Nanobody design against a DUF982 domain-containing protein

The target is a DUF982 domain-containing protein from the Rhizobium/Agrobacterium group, and the sequence used may represent one domain of it.

Target sequence: MERDNLHIFSPVIISLGDANPDRTISSVEEAAEELLTEWPIDDGDRYYEAVKACLDCITSNADPDFARTAFVQAAEEAGMSIKGDIFRHL

Its site is mostly helical. One stretch supplies Glu29, Ala32, Glu33, Leu35, Leu36 and Thr37, another supplies Tyr47, Tyr48, Val51, Leu55, Ile58 and Thr59, and the loop between them adds Trp39, Ile41 and Asp42. The binder is a nanobody of 126 residues, and both chains are numbered sequentially, without an antibody numbering scheme.

Starting nanobody: EVQLQASGGGLVQAGGSLRLSCAASGRTGSTKVMAWFRQAPGKEREFVTAITLAKGMTSYTDSVKGRFTISRDNAKNTVYLEMNSLKPEDTAVYYCATANSVLPLFIGEEGEFDYWGQGTQVTVSS

This is the structural model for those sequences.
Amino acid sequence: MERDNLHIFSPVIISLGDANPDRTISSVEEAAEELLTEWPIDDGDRYYEAVKACLDCITSNADPDFARTAFVQAAEEAGMSIKGDIFRHL
Amino acid sequence: EVQLQASGGGLVQAGGSLRLSCAASGRTGSTKVMAWFRQAPGKEREFVTAITLAKGMTSYTDSVKGRFTISRDNAKNTVYLEMNSLKPEDTAVYYCATANSVLPLFIGEEGEFDYWGQGTQVTVSS
Repeated sequence: MERDNLHIFSPVIISLGDANPDRTISSVEEAAEELLTEWPIDDGDRYYEAVKACLDCITSNADPDFARTAFVQAAEEAGMSIKGDIFRHL
Repeated sequence: EVQLQASGGGLVQAGGSLRLSCAASGRTGSTKVMAWFRQAPGKEREFVTAITLAKGMTSYTDSVKGRFTISRDNAKNTVYLEMNSLKPEDTAVYYCATANSVLPLFIGEEGEFDYWGQGTQVTVSS
């Protein structure tokens, strides 16, 4: 469903290195795109958990924040820099 | 514009095996997912399986899990469907389809797919 509402979460900024531009991810759909096309690894436990969390949100309307958390853990597993949600305070 | 050529269908006895191929040509650089659908006589076209080309992540409808396997050969722009333990209920025209996004892997609905092949007939006799 290309035209369904996006499952929005507070943005995450990821970086793979100085030569690559930072990427801002703000929806479960965008996170799934990163995981399934250009992700640097494909065999980590956190990677599979993030794919499943995205699937659960898109197909069953699970909480987008759960997918966001799993996505951040997958990025840390892959060695990416997380600049975090600069608009979110604890 | 992507052209899809499905082949490998035929007549096989129940319990037998077939291997289908779908070769993609044209402007394939944006293709992210390839899938198989099937349409039995008098029924709606239904999702069978899909694979993402970059990561090889797969999805299967329940009725074929454990019996069918999708695979890809990116050098040939081709996906394959290995069908084992075939049943008469698998009789259908099998269509391949492509999508320019990854979401159709999660949502196996024909409206998510951009390009379609002509199909190949699979007939499973009892």

All structures and outcomes here come from computation, and none has been measured experimentally.

At the start, the nanobody's CDR1 offers Lys32 to target Glu33 and Thr37. In CDR2, Ala54 meets Thr37, while Lys55 and Met57 flank Leu36. In CDR3, Val102, Leu103 and Phe106 lie along the helices. Each mutant is built from the baseline, the best design so far, and is compared with it. Replacements are always in the nanobody.

1. K55N is predicted to diminish binding. In the baseline, this CDR2 lysine lies against target Leu36 and Trp39 and donates a hydrogen bond to the Trp39 backbone. The mutant cannot be placed reliably on the target, so its contacts are unknown. Asparagine can also donate hydrogen bonds, but it probably lacks the reach and the long aliphatic stem of lysine.

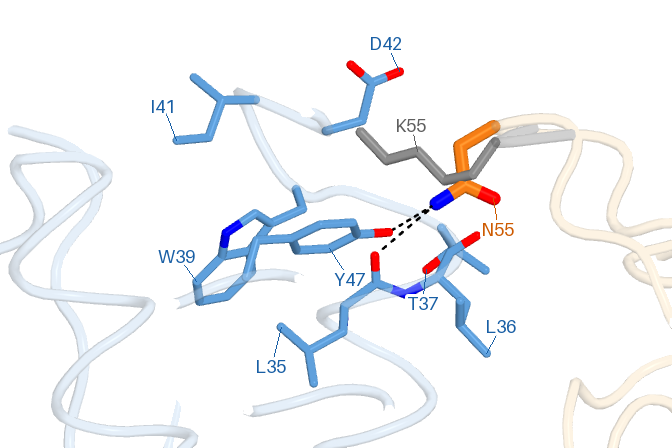
K55N near target Leu36, Trp39 and Asp42, with the old side chain in gray, the new one in orange and target residues in blue. Only one of the repeated predictions is pictured each time, with dashes for its possible hydrogen bonds; a bond that most other predictions lack is treated as absent in the text.

2. K55F + V102I + L105I + E112W is expected to be a weaker binder. Phenylalanine removes the amine that bonds to target Trp39, and isoleucine enlarges a CDR3 valine resting on target Glu33 and Leu36. Also in CDR3, Leu105 only grazes Leu36, and Glu112 has no lasting partner. The mutant's placement is uncertain, and although the changes at 55 and 102 are the natural suspects, neither is isolated.

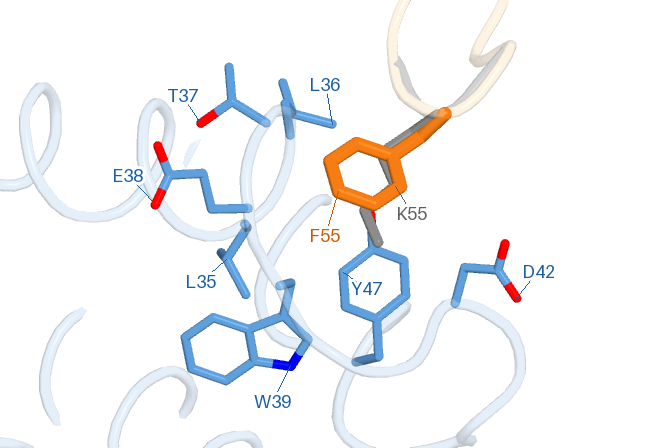
K55F, laid onto the earlier design's pose, near target Leu36, Trp39 and Asp42.

3. S101V + V102L is computed to be unfavorable. Nanobody Ser101, in CDR3, has no consistent contact at this stage, whereas Val102 sits against target Glu33 and Leu36. No dependable binding mode emerges. Both replacements add hydrophobic bulk, which may be hard to accommodate so close to the helix.

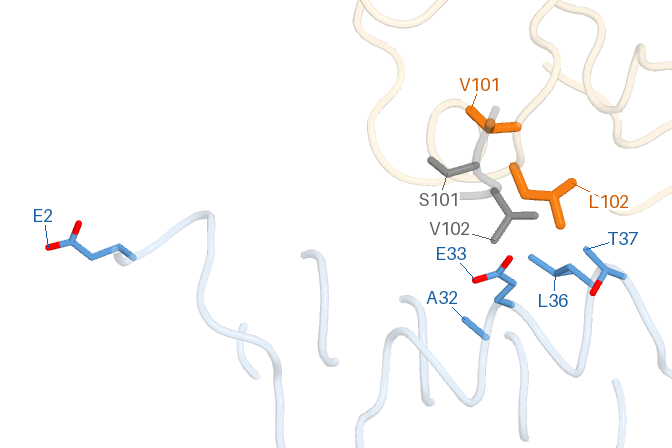
V102L and S101V beside target Ala32, Glu33 and Leu36.

4. K32R is predicted to be advantageous. The CDR1 arginine keeps the salt bridge to target Glu33 but gives up the lysine's packing against Thr37. Meanwhile, the backbone of nanobody Val102 gains a hydrogen bond to Glu33. The benefit may therefore be indirect, arising from a better seating of CDR3. Arg32 enters the baseline.

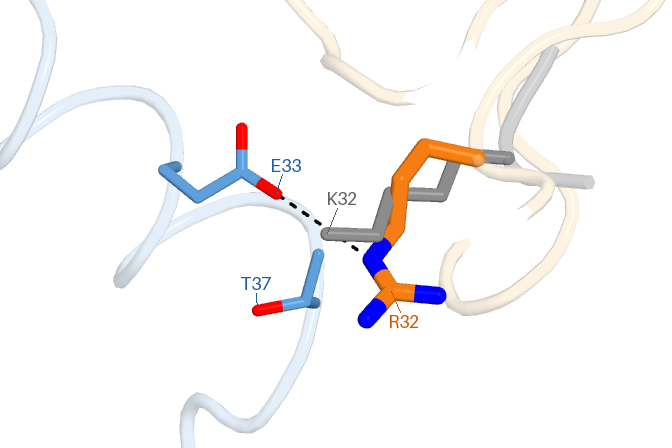
K32R with target Glu33 and Thr37.

5. K55L + M57I + V102K + L103Q is predicted to be severely damaging. In the baseline, nanobody Lys55, Met57 and Val102 all touch target Leu36, while Leu103 just brushes Arg3 and Ile58. The mutant has no trustworthy pose. It alters much of the cover over Leu36, removes the hydrogen bond donor for Trp39 and puts a charge where valine meets nonpolar surface. Any of these could contribute.

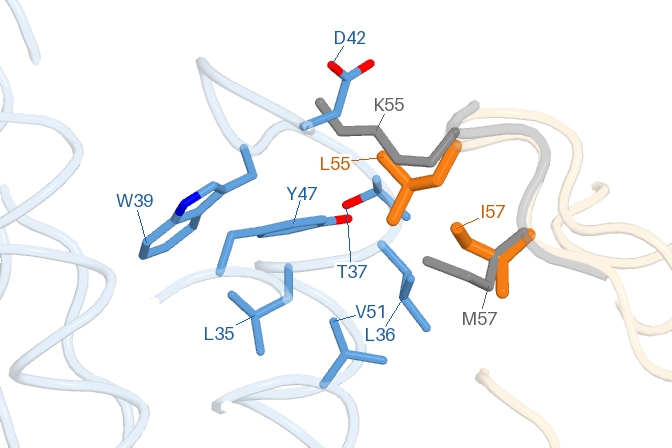
K55L and M57I, laid onto the earlier design's pose, near target Leu36, Trp39 and Val51.

6. V102E + L103I is expected to be a much weaker binder. Nanobody Val102 nestles against target Ala32, Glu33 and Leu36, with its backbone bonded to Glu33, while Leu103 is peripheral. Again the complex cannot be modelled with confidence. Glutamate is the likelier culprit, since it would bring a negative charge next to Glu33, whereas isoleucine preserves the character of leucine.

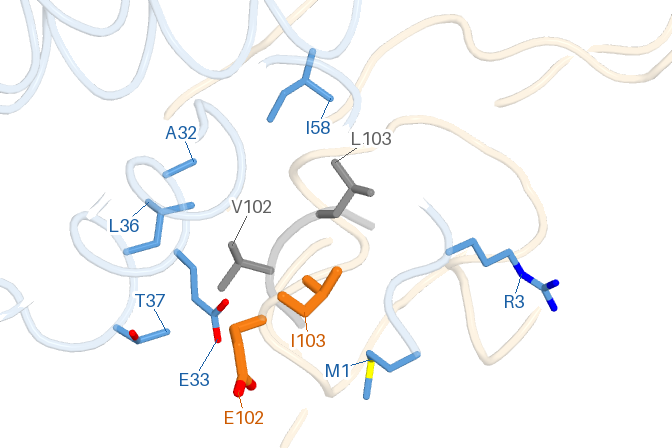
V102E and L103I near target Ala32, Glu33, Leu36 and Ile58.

7. I107K + G111N is predicted to boost binding greatly. In CDR3, Lys107 leans on target Ile58 just as the isoleucine does, and neither glycine nor asparagine at 111 holds a contact. These contacts do not explain the gain. Lysine may suit a partly exposed position on an acidic target, or asparagine may alter the loop's conformation, but the two effects cannot be separated. Both replacements are carried forward.

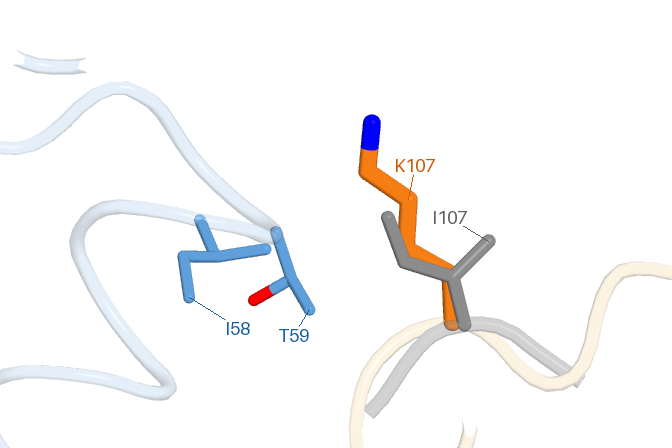
I107K beside target Ile58 and Thr59.

8. R32Q + A54N + V102A + F106P is computed to be highly unfavorable. In the new baseline, nanobody Arg32 only skims target Thr37, Ala54 rests against it, and Val102 still engages Glu33 and Leu36. Phe106 spans target Ala32, Leu36, Leu55 and Ile58. The mutant finds no reliable placement. Shrinking both 102 and 106 plausibly strips away much of the hydrophobic contact, although the other replacements may share the blame.

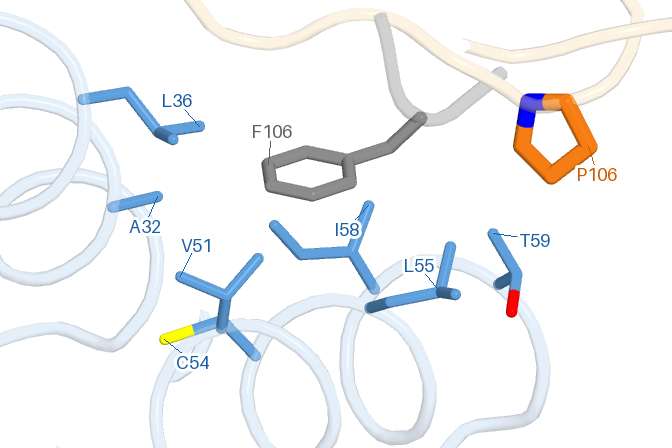
F106P, laid onto the earlier design's pose, near target Ala32, Leu36, Leu55 and Ile58.

9. E112D is predicted to diminish binding. The CDR3 glutamate has no stable partner on the target, and the shorter aspartate, with the same charge, makes only a glancing contact with target Met1. The contacts offer no clear reason for the loss.

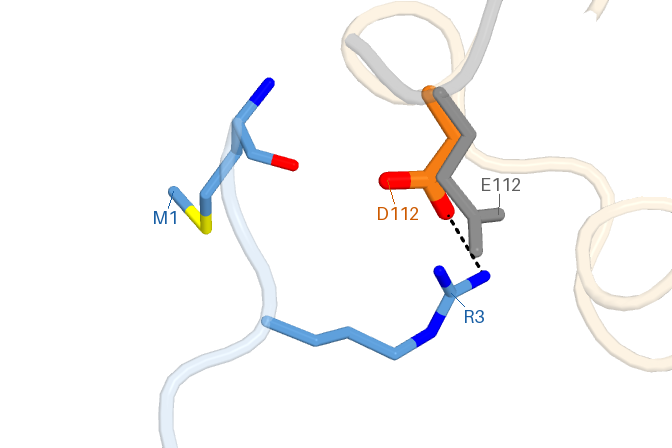
E112D near target Met1 and Arg3.

10. With S101R + V102Y, binding is predicted to fall sharply. Nanobody Ser101 now forms a hydrogen bond with target Glu33, as does the Val102 backbone. Arginine might seem a good partner for that glutamate, but the mutant's position on the target is unresolved. A reasonable inference is that these large side chains do not fit where the loop approaches the helix so closely.

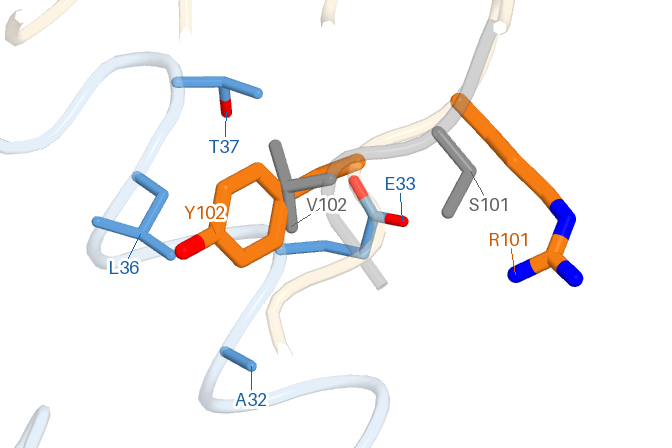
V102Y and S101R, laid onto the earlier design's pose, beside target Glu33 and Leu36.

11. R32P + A54K + M57V + S101T is predicted to be strongly damaging. Pro32, like the arginine, hardly reaches target Thr37, and Lys54 trades the alanine's contact with Thr37 for packing and a salt bridge with Glu38. Val57 keeps Leu36 but loses the methionine's contacts with Tyr48 and Val51. Thr101 merely grazes Glu33, without the serine's hydrogen bond. The new salt bridge apparently cannot make up for the combined losses.

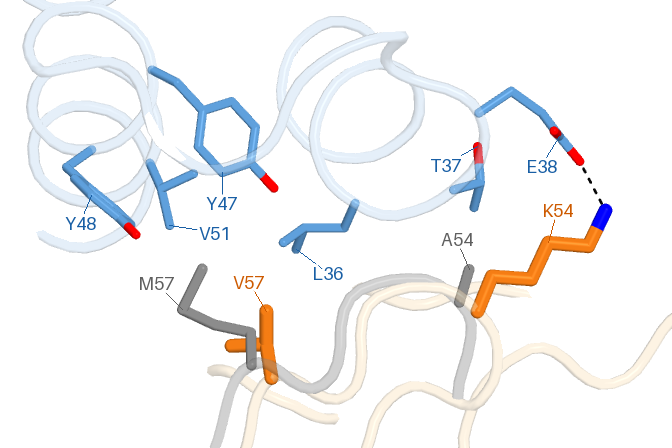
M57V and A54K with target Leu36, Thr37, Glu38, Tyr48 and Val51.

12. F106P alone is expected to give a far weaker binder. The phenylalanine ring bridges both helical stretches, from target Ala32 and Leu36 to Leu55 and Ile58, and with proline no credible pose remains. Proline offers much less nonpolar surface and also constrains the backbone. This replacement would be enough to account for a large loss in mutant 8.

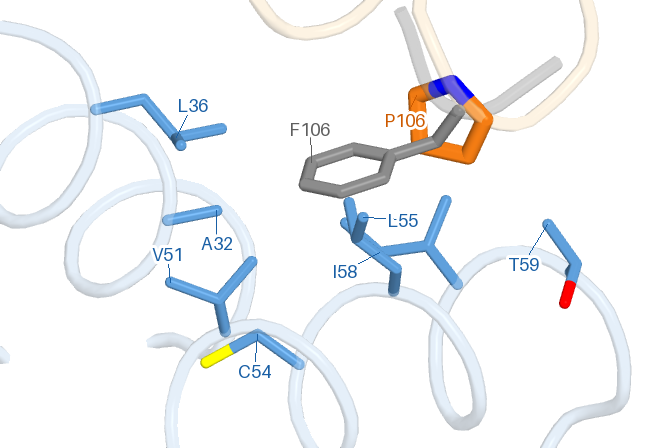
F106P among target Ala32, Leu36, Val51, Leu55 and Ile58.

13. F106N + K107Q is computed to be very unfavorable. Asn106 abandons the hydrophobic patch and has only faint contact with target Arg3 and Thr59. Gln107 leaves Ile58 and just brushes Arg3, while nanobody Lys55 loses a contact it has in the baseline with target Asp42. Together with mutant 12, this suggests that position 106 needs a large nonpolar side chain, although K107Q may add to the loss.

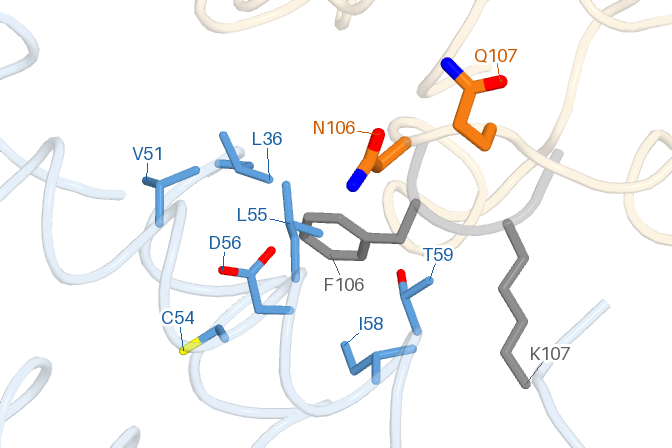
F106N and K107Q near target Leu36, Leu55, Ile58 and Thr59.

14. L103R is predicted to diminish binding greatly. The CDR3 leucine lies against target Glu29, so an arginine could in principle form a salt bridge, yet the mutant cannot be positioned with any certainty. The position seems to call for compact nonpolar packing, and a nearby acid is no guarantee that a basic residue will fit.

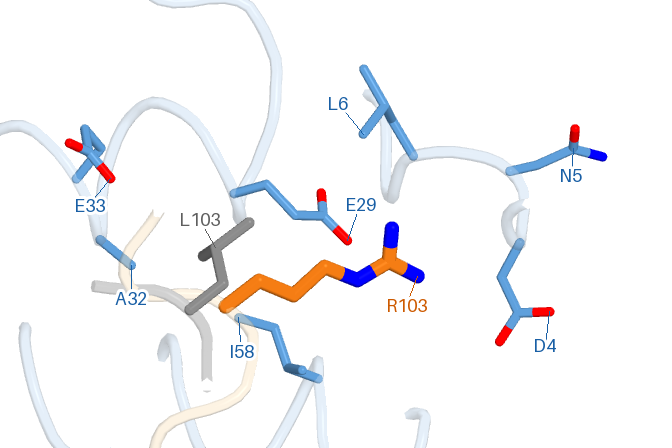
L103R near target Glu29, Ala32 and Ile58.

15. M57F + L103I + L105F + G108Q is expected to be a stronger binder. Phe57 retains the methionine's contacts with target Leu36, Tyr48 and Val51 and adds Tyr47. Ile103 keeps Glu29 and also reaches Ile58. In CDR3, Phe105 gives up the leucine's slight touch on Leu36 and position 108 stays clear of the target, while in CDR2 Lys55 no longer packs against Asp42. Fuller hydrophobic packing at 57 and 103 is the likely source of the gain, though no replacement is tested alone. Since Ile103 is compatible with an improvement, V102E becomes a stronger suspect in mutant 6. All four replacements join the baseline.

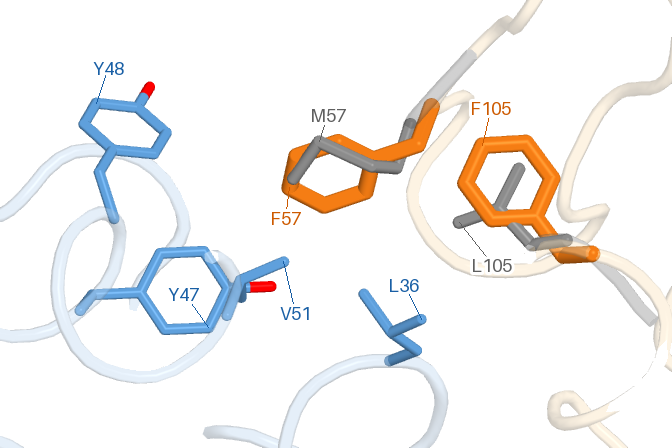
M57F and L105F with target Leu36, Tyr47, Tyr48 and Val51.

16. T31V + R32K + Q108G + N111S is computed to be unfavorable. Lys32 restores the salt bridge to target Glu33 and the packing against Thr37, which the arginine only skims. Positions 31, in CDR1, and 108 stay away from the target before and after, and Ser111 adds a marginal contact with Met1. The contacts do not account for the decline, but once more an added salt bridge does not ensure a better design.

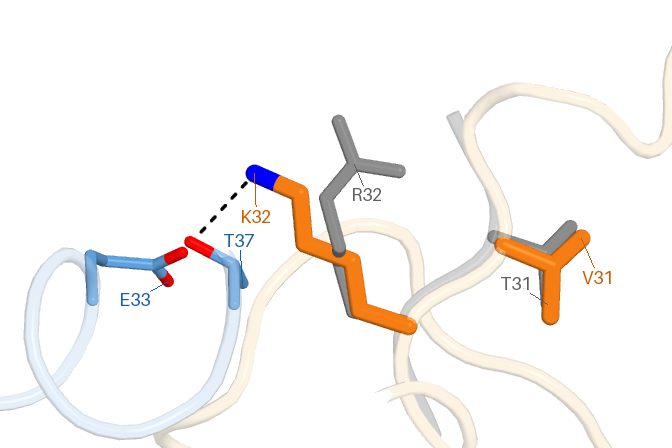
R32K and T31V near target Glu33 and Thr37.

17. S101H is predicted to be highly damaging. In this baseline the serine touches target Glu33 only lightly. Histidine makes no persistent contact, and the nanobody shifts on the target. Position 101 probably has room for only a small side chain, which agrees with the losses in mutants carrying valine, arginine or threonine there.

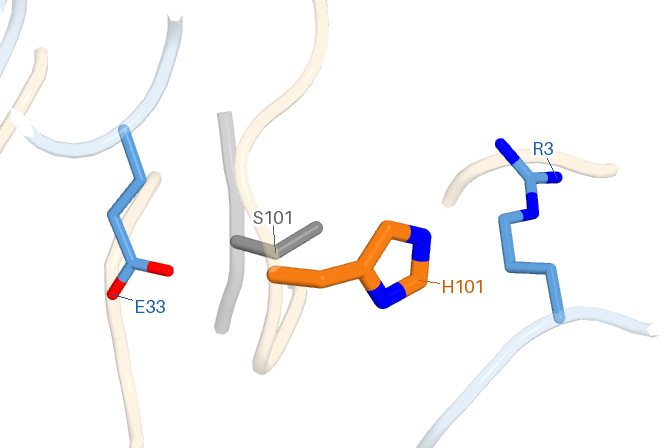
S101H near target Arg3 and Glu33.

The best design overall is mutant 15, which differs from the start by K32R + M57F + L103I + L105F + I107K + G108Q + G111N. Its interface is modelled with confidence, and it is predicted to bind far better than the starting nanobody.

Final nanobody: EVQLQASGGGLVQAGGSLRLSCAASGRTGSTRVMAWFRQAPGKEREFVTAITLAKGFTSYTDSVKGRFTISRDNAKNTVYLEMNSLKPEDTAVYYCATANSVIPFFKQEENEFDYWGQGTQVTVSS

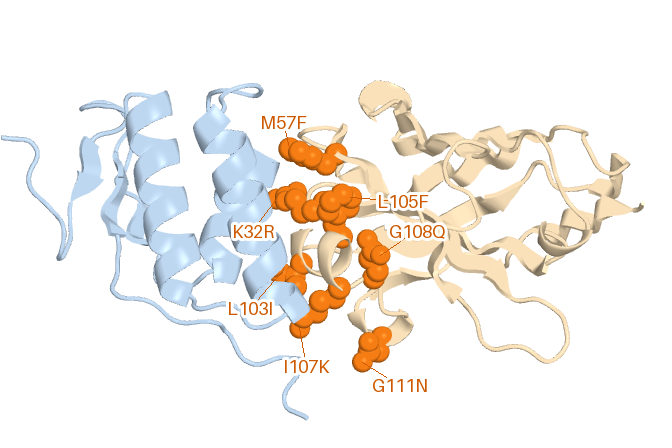
The whole final complex, with the target in pale blue, the nanobody in pale orange and side chains that differ from the start as orange spheres.

On this target, the predictions favor covering the hydrophobic surface around Leu36 from both CDR2 and CDR3. Nanobody position 106 calls for a large nonpolar side chain, with phenylalanine reaching target Ala32, Leu36, Val51, Leu55 and Ile58. Another phenylalanine, at 57, suits the neighboring patch that includes Tyr47 and Tyr48. Lysine is favored at 55, where it lies along Leu36 and Trp39, bonds to the Trp39 backbone and, in the final model, forms a salt bridge with Asp42.

Close to the first helical stretch, the predictions favor compact residues: serine at 101, valine at 102 with its backbone bonded to target Glu33, and isoleucine or leucine at 103. Every mutant altering Val102 fares worse, though always alongside other replacements. At the edges, the best design keeps Ala54 against Thr37 and has Lys107 against Ile58, with Arg32 and Asn111 retained for less evident reasons. The changes to avoid are shortening Lys55, removing the ring at 106, enlarging 101, and placing charges at 102 or 103, even where a nearby glutamate seems to invite a salt bridge.